Interviewer: What chemical problem does this site pose?

Designer: The target, a possible inorganic diphosphatase from Lactobacillus, offers a patch of aromatic and aliphatic side chains bordered by acidic ones. A binder has to cover the greasy part while leaving those charges with water or polar partners. The structures and outcomes we discuss all come from modelling, with no experimental test behind them.

Interviewer: The target sequence is: MQNYFFDFDGTICESRNIYVAAVQKAFEARGVRVPSQDEVYNAMGIPIDVSIAKWARLGHRADLAETLFHESMAEYNQIEDQMVKLFPGIKKTLNQLKLAGKTLFVCSSKTHPELAHNLDNLGLASLFTDFVGADEVVNHKPAADEIQLLADRYQLDLGDSIMLGDAKYDIRMGKNAGCATCACTWGAFDLASLAKEEPDYTAGYPTEILDF

The starting minibinder is: SDEEEEKEFIKIMEEVKNASKEGLRKILKKYPQSEIQKMAAKFHKKWTEKGDKEKVKKVIQSERYIRFFHFFQ

Co-folded model of the target and the binder:
């Protein structure tokens, strides 16, 4: 493959821990029983205000549900820049792909400015030829729009391209664009959902991408 | 106009910052997330070029609050 399209959150960047830390910091600051990392992870797919209300009730402070919701958001805003970090093996993999003459892109559900901020903060901006945020397209993932925008901009052969991501929407987007697809499991929330999409490749660790 | 859209986006940012869970649901029902993202990108660029660091911070904060709310949906 010549062209590599990466999702960002859950693929390049370890982002779930930031949400966990934000909730935990808010509960700890109020002296309420702190939900565990597993409790927060298992709440994925449940509206966060519903989960926070449940955790507040279980901690015998149902009266603080709205306060804990707002303070969890405030904590997330406070800590995001400090806690955004790469998964192990990502920087090595991206460097080796670049050294092999491969062309690297990011396709994200973040806005372009937010994504640019994160890539700069992580020291990754120079490794990517370009990146696309959700604000730059009409149809979001799983539509092919973000990949197609980059393919048009750089005159890419999508038959020689791969979309790599941790969520079902990434696999669907790659298939909708006519790319090969790789399920990246090291940050995946729902492995069964990924497998169901029948990706062309599955990687359990970032350096495995180098063998495709 | 750009001035009217800017005033509307500033209102959205203040509502997002101060909104309860019901306020956030109301904002996101009124504006598709894609529309909010397009406004955020537009005014992030405009205010960055003007050197308005406080408004740039508010844009980032608003995106983070909306992202936090949506992450578990």
């Amino acid at each position: 493959m010549q062209n590599y399209f990466f999702d960002f959150d859950g693929t390049i960047c370890e982002s779930r821990n930031i949400y966990v830390a934000a909730v935990q910091k808010a509960f700890e600051a109020r002296g309420v029983r702190v939900p565990s990392q597993d409790e927060v992870y298992n709440a994925m797919g449940i509206p966060i205000d519903v989960s926070i209300a449940k955790w507040a009730r279980l901690g015998h402070r149902a009266d603080l549900a709205e306060t804990l919701f707002h303070e969890s958001m405030a904590e997330y805003n406070q800590i995001e820049d400090q806690m955004v970090k790469l998964f192990p093996g990502i920087k090595k993999t991206l460097n080796q792909l670049k050294l092999a003459g491969k062309t690297l892109f990011v396709c994200s559900s973040k806005t372009h400015p937010e994504l640019a901020h994160n890539l700069d903060n992580l020291g990754l901006a120079s490794l990517f030829t370009d990146f696309v945020g959700a604000d730059e397209v009409v149809n979001h993932k799983p539509a092919a729009d973000e990949i197609q925008l980059l393919a048009d901009r750089y005159q890419l052969d999508l038959g020689d391209s791969i979309m790599l991501g941790d969520a079902k929407y990434d696999i669907r987007m790659g298939k909708n664009a006519g790319c090969a697809t790789c399920a990246c499991t090291w940050g995946a929330f729902d492995l069964a959902s990924l497998a169901k999409e029948e990706p062309d490749y599955t990687a359990g660790y970032p350096t495995e991408i180098l063998d495709f | 106009s750009d001035e009217e859209e800017e005033k509307e986006f500033i209102k959205i940012m203040e509502e997002v910052k101060n909104a309860s869970k019901e306020g956030l649901r109301k904002i996101l029902k009124k504006y598709p997330q894609s529309e909010i993202q397009k406004m955020a990108a537009k005014f992030h660029k405009k205010w960055t070029e003007k050197g308005d660091k406080e408004k740039v911070k508010k844009v980032i904060q608003s995106e983070r609050y909306i992202r936090f709310f949506h992450f578990f949906q």

Each candidate is compared with the parent, the best design so far. What does isoleucine in place of the binder's Ala41 do?

Designer: Predicted binding is weaker. Ala41, in helix 3, rests against the target's Pro113 and Asp135. The candidate has no reliable modelled pose, so I can only infer that a branched side chain crowds this spot.

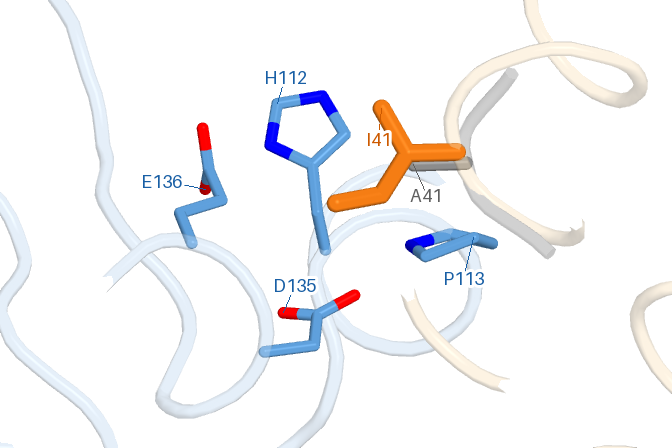
Isoleucine (orange) in place of the binder's Ala41 (gray), with target residues including Pro113 and Asp135 in blue. Dashes in these pictures mark polar contacts in a single prediction; the text counts only contacts that most of the models share.

Interviewer: And phenylalanine in place of Arg64?

Designer: That is far inferior by the score. From binder helix 4, the arginine hydrogen-bonds to the target's Asn77 and forms salt bridges with Glu80 and Asp81. A phenyl ring can do neither, which may be why no convincing complex emerges.

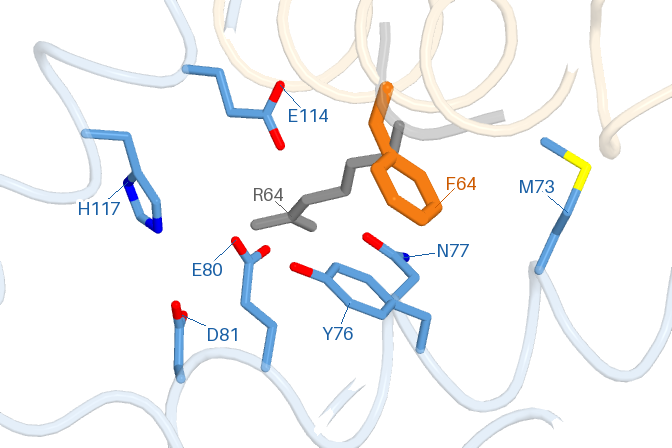
Phenylalanine in place of Arg64, with target Tyr76, Asn77, Glu80 and Asp81.

Interviewer: What about leucine in place of His44?

Designer: It is predicted to be harmful. His44, in binder helix 3, lies against the target's Pro113. A flat ring may suit proline better than leucine does, although the candidate's placement is too uncertain to confirm that.

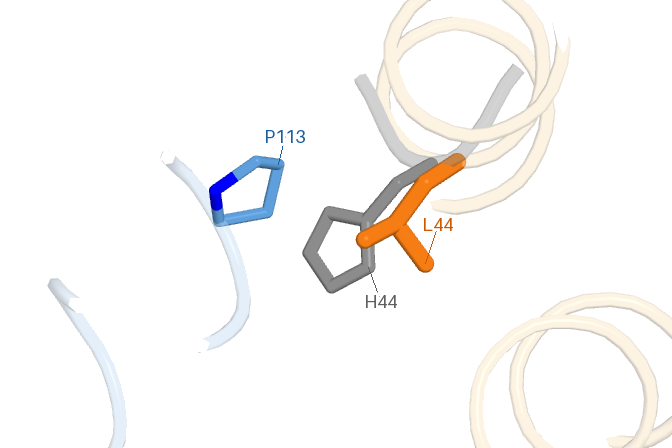
Leucine in place of His44, with target Pro113.

Interviewer: Aspartate in place of Arg67?

Designer: Predicted binding is much weaker. This helix 4 arginine sits near the target's positive Lys110 but pairs with its Glu114. Aspartate would presumably turn that pairing into repulsion, and the model finds no dependable arrangement.

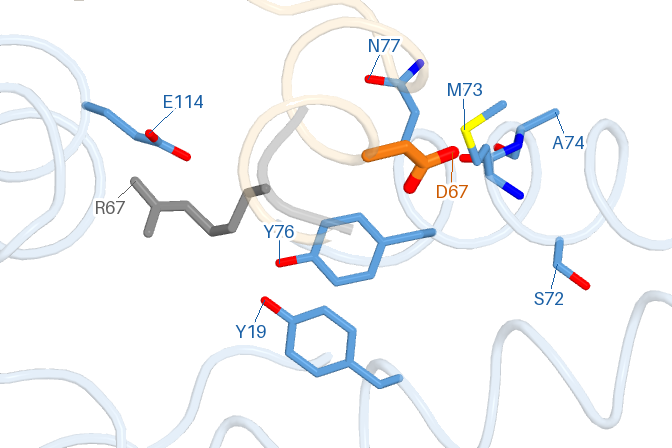
Aspartate in place of Arg67, overlaid on the parent's pose, with target Tyr76, Asn77 and Glu114.

Interviewer: How does isoleucine in place of Phe72 fare?

Designer: It is inferior by the score. Near the end of binder helix 4, Phe72 nestles among the target's Tyr19, Val40, Met44 and Ile48, and its backbone hydrogen-bonds to that of Ile46. The new contacts are uncertain, but isoleucine probably cannot fill the ring's space.

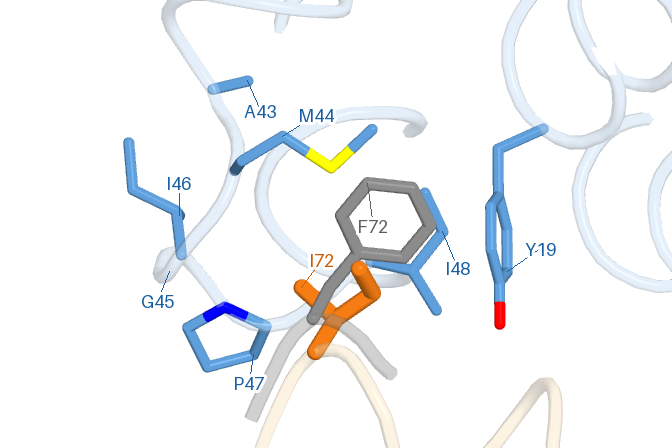
Isoleucine in place of Phe72, with target Tyr19, Met44, Ile46 and Ile48.

Interviewer: Histidine in place of Lys38?

Designer: That weakens predicted binding. Lys38, in binder helix 3, touches the target's Asp135. A shorter, mostly neutral histidine may complement the acid less well, though there is no trustworthy pose to inspect.

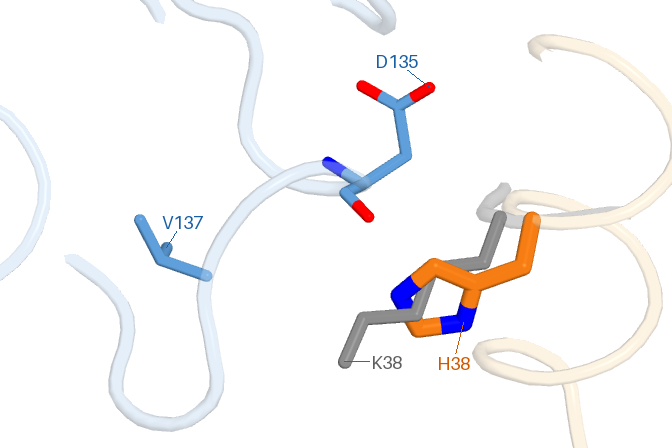
Histidine in place of Lys38, with target Asp135 and Val137.

Interviewer: And asparagine in place of Gln61?

Designer: The substitution is predicted to be harmful. Gln61 reaches from binder helix 4 to the target's Asn77. Asparagine holds the same amide one carbon closer to the backbone and may fall short, but how this candidate docks is unresolved.

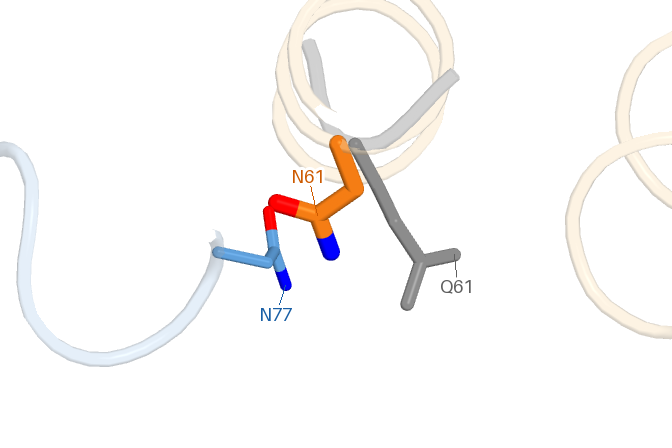
Asparagine in place of Gln61, with target Asn77.

Interviewer: What happens with arginine in place of Glu63?

Designer: Predicted binding is about the same. Glu63, in binder helix 4, sits near the like-charged target Glu114, whereas arginine forms a salt bridge with it and hydrogen-bonds to Thr111. Other contacts shift, and the binder's Leu24 leaves the target's Phe69 and Met73, so gains and losses may cancel. The starting design remains the parent.

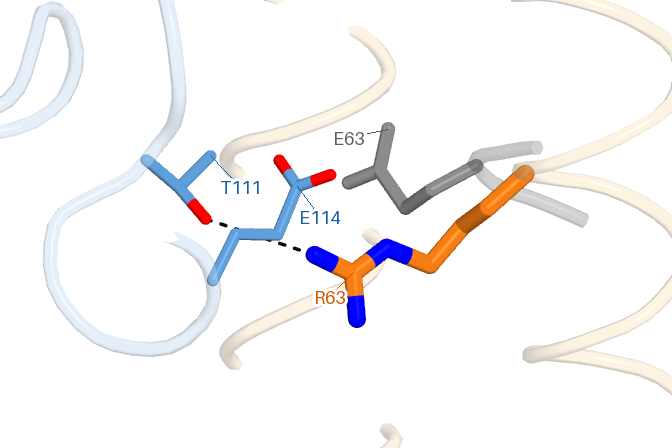
Arginine in place of Glu63, with target Thr111 and Glu114.

Interviewer: Leucine in place of Lys55?

Designer: This candidate is superior by the score and becomes the parent. Neither side chain at this helix 4 position makes lasting contact with the target. Elsewhere, the binder's Ala41 gains contact with target Thr111, and its Glu63 with target Glu114. Leucine might steady the binder's fold, but the contacts give no direct explanation.

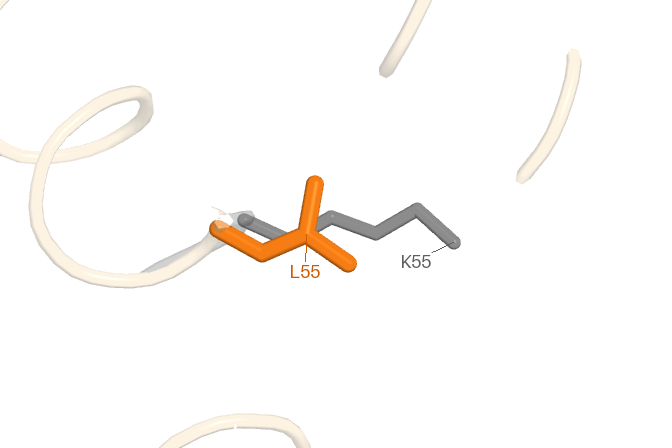
Leucine in place of Lys55, with no target residue near enough to draw.

Interviewer: On that parent, what does leucine in place of His44 do?

Designer: It is predicted to be very harmful. The histidine that meets the target's Pro113 is gone, and again the binder cannot be placed reliably. Losses on two backgrounds suggest that this spot prefers the ring.

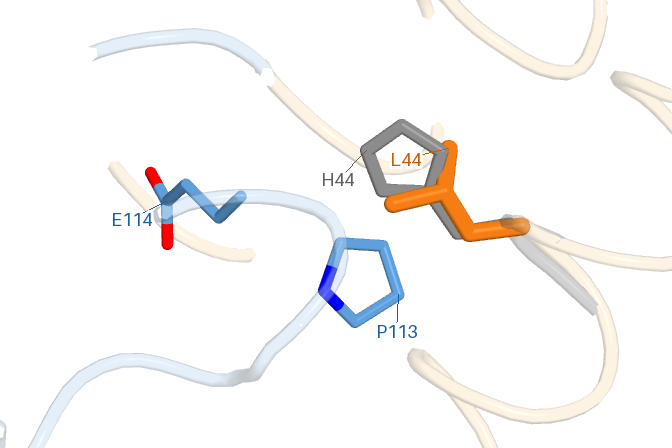
Leucine in place of His44, overlaid on the parent's pose, with target Pro113 and Glu114.

Interviewer: Glutamate in place of Gln37?

Designer: Binding is predicted to be weaker. Gln37, in binder helix 3, touches the target's Thr111 and hydrogen-bonds to the backbone of Ser109. Glutamate keeps only the Thr111 contact, and the binder's Glu63 loses its hydrogen bond to that threonine. Trading a hydrogen-bond donor for a negative charge near target Asp135 is a plausible cause.

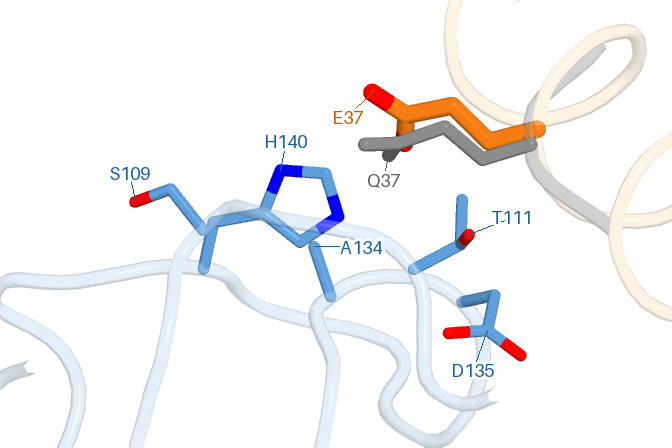
Glutamate in place of Gln37, with target Ser109, Thr111 and Asp135.

Interviewer: What about glycine in place of Lys21?

Designer: Predicted binding is stronger, so Gly21 joins Leu55 in the parent. The lysine, in binder helix 2, lies against the target's Phe69 and forms a salt bridge with Asp49, while glycine only grazes them. The binder's Ser20, Gln37 and Ile60 pick up target Glu66, Asp135 and Pro113 respectively, although Gln37 loses its bond to target Ser109 and Ala41 its contact with target Thr111. Removing the side chain may let the binder settle differently.

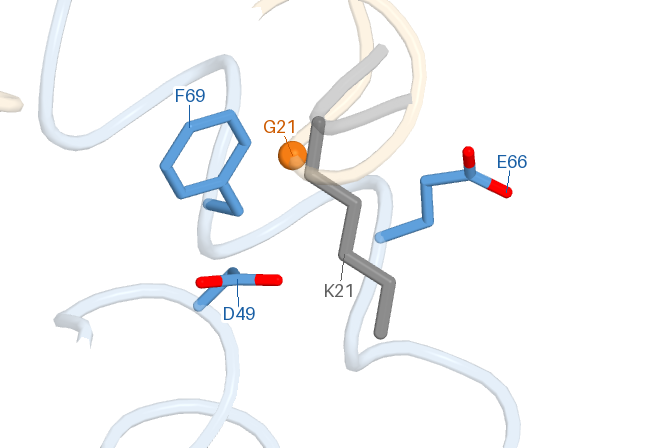
Glycine in place of Lys21, with target Asp49, Glu66 and Phe69.

Interviewer: Serine in place of Glu63?

Designer: It is predicted to be harmless but brings no gain, so it is not kept. Serine touches the target's Glu114 without the charge conflict, but gives up the hydrogen bond that glutamate makes to target Thr111 in this parent. Those effects may offset each other.

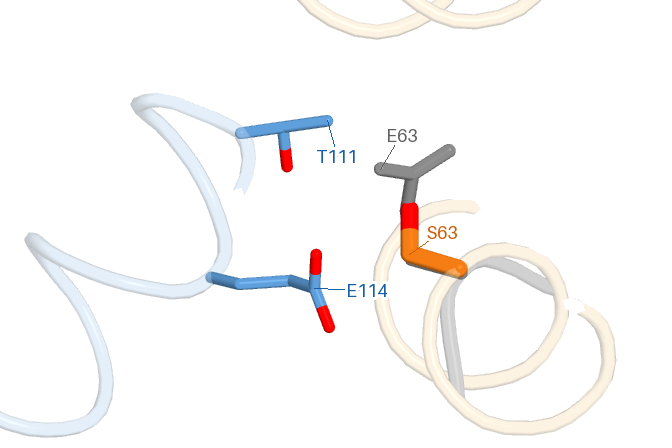
Serine in place of Glu63, with target Thr111 and Glu114.

Interviewer: And leucine in place of the binder's His70?

Designer: That is predicted to be helpful, and Leu70 is carried forward. Neither residue engages the target consistently from this helix 4 position. The binder's Gln37 regains its bond to the target's Ser109 backbone, while the contacts that arrived with Gly21 disappear. The benefit seems indirect, and its cause is unclear.

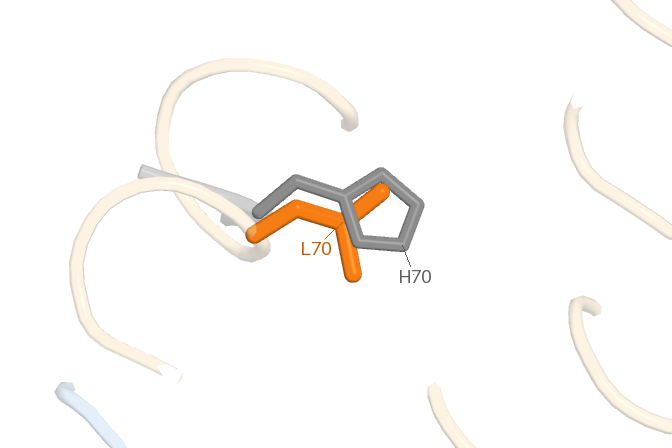
Leucine in place of the binder's His70, with no target residue near enough to draw.

Interviewer: Asparagine in place of Arg64?

Designer: The candidate is about level by the score, and the parent keeps arginine. Asparagine loses the salt bridges to the target's Glu80 and Asp81, but still touches Tyr76 and hydrogen-bonds to Asn77. The binder's Lys38 also gains a hydrogen bond to the backbone of target Val137. Taken with the phenylalanine result, this suggests that polar contact with Asn77 matters more than charge.

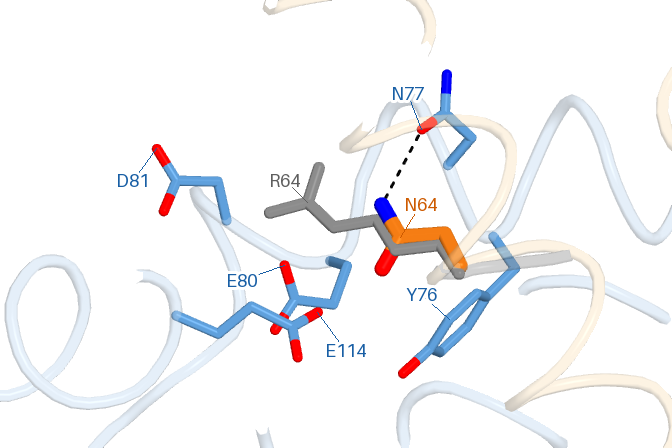
Asparagine in place of Arg64, with target Tyr76, Asn77, Glu80 and Asp81.

Interviewer: Valine in place of Phe68?

Designer: Predicted binding is far weaker. From binder helix 4, Phe68 spans the target's Val23, Ile48, Ser72, Met73 and Tyr76. Valine reaches only Met73 and Tyr76, probably leaving a hydrophobic hollow underfilled, and the binder's Gln37 again loses its bond to target Ser109.

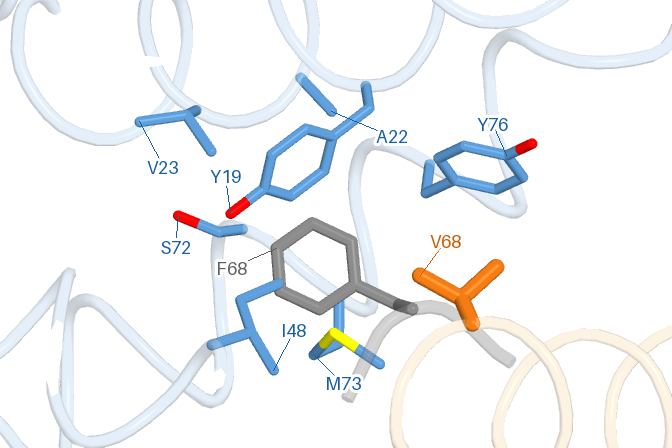
Valine in place of Phe68, with target Val23, Ile48, Ser72, Met73 and Tyr76.

Interviewer: Which design comes out best overall?

Designer: The one with leucine in place of Lys55, glycine in place of Lys21 and leucine in place of His70. It is far superior to the start by the score, and its interface is modelled with confidence.

Its sequence is: SDEEEEKEFIKIMEEVKNASGEGLRKILKKYPQSEIQKMAAKFHKKWTEKGDKELVKKVIQSERYIRFFLFFQ

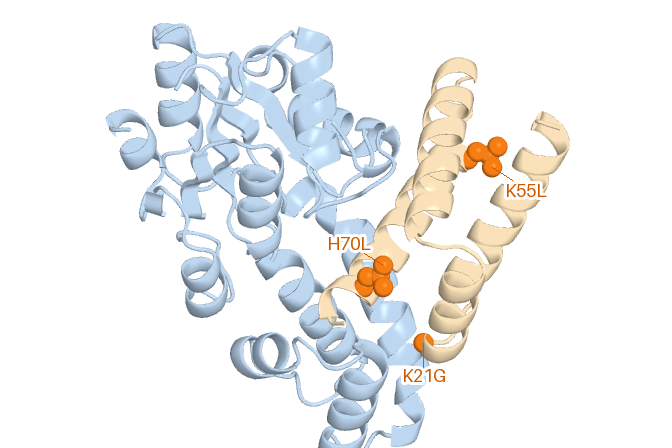
The final complex, with the target pale blue, the binder pale orange and the side chains that differ from the start as orange spheres.

Interviewer: So what does this target want from a binder?

Designer: The predictions favor large aromatic side chains at binder positions 68 and 72, covering the hydrophobic surface around the target's Ile48. Beside them, they favor arginine at 67 facing target Glu114, with glutamine at 61 and a hydrogen-bonding residue, arginine or asparagine, at 64, both facing target Asn77. On binder helix 3, they prefer Gln37 for the target's Ser109 backbone, Lys38 for its Asp135, and a small Ala41 and the His44 ring for its Pro113.

Binder position 63 accepts either charge or serine. Glycine at 21 and leucines at 55 and 70 are favored despite making little or no contact. The predictions argue against acids at 37 and 67, smaller aliphatic residues at 68 and 72, phenylalanine at 64, added bulk at 41, leucine at 44, histidine at 38 and a shorter amide at 61.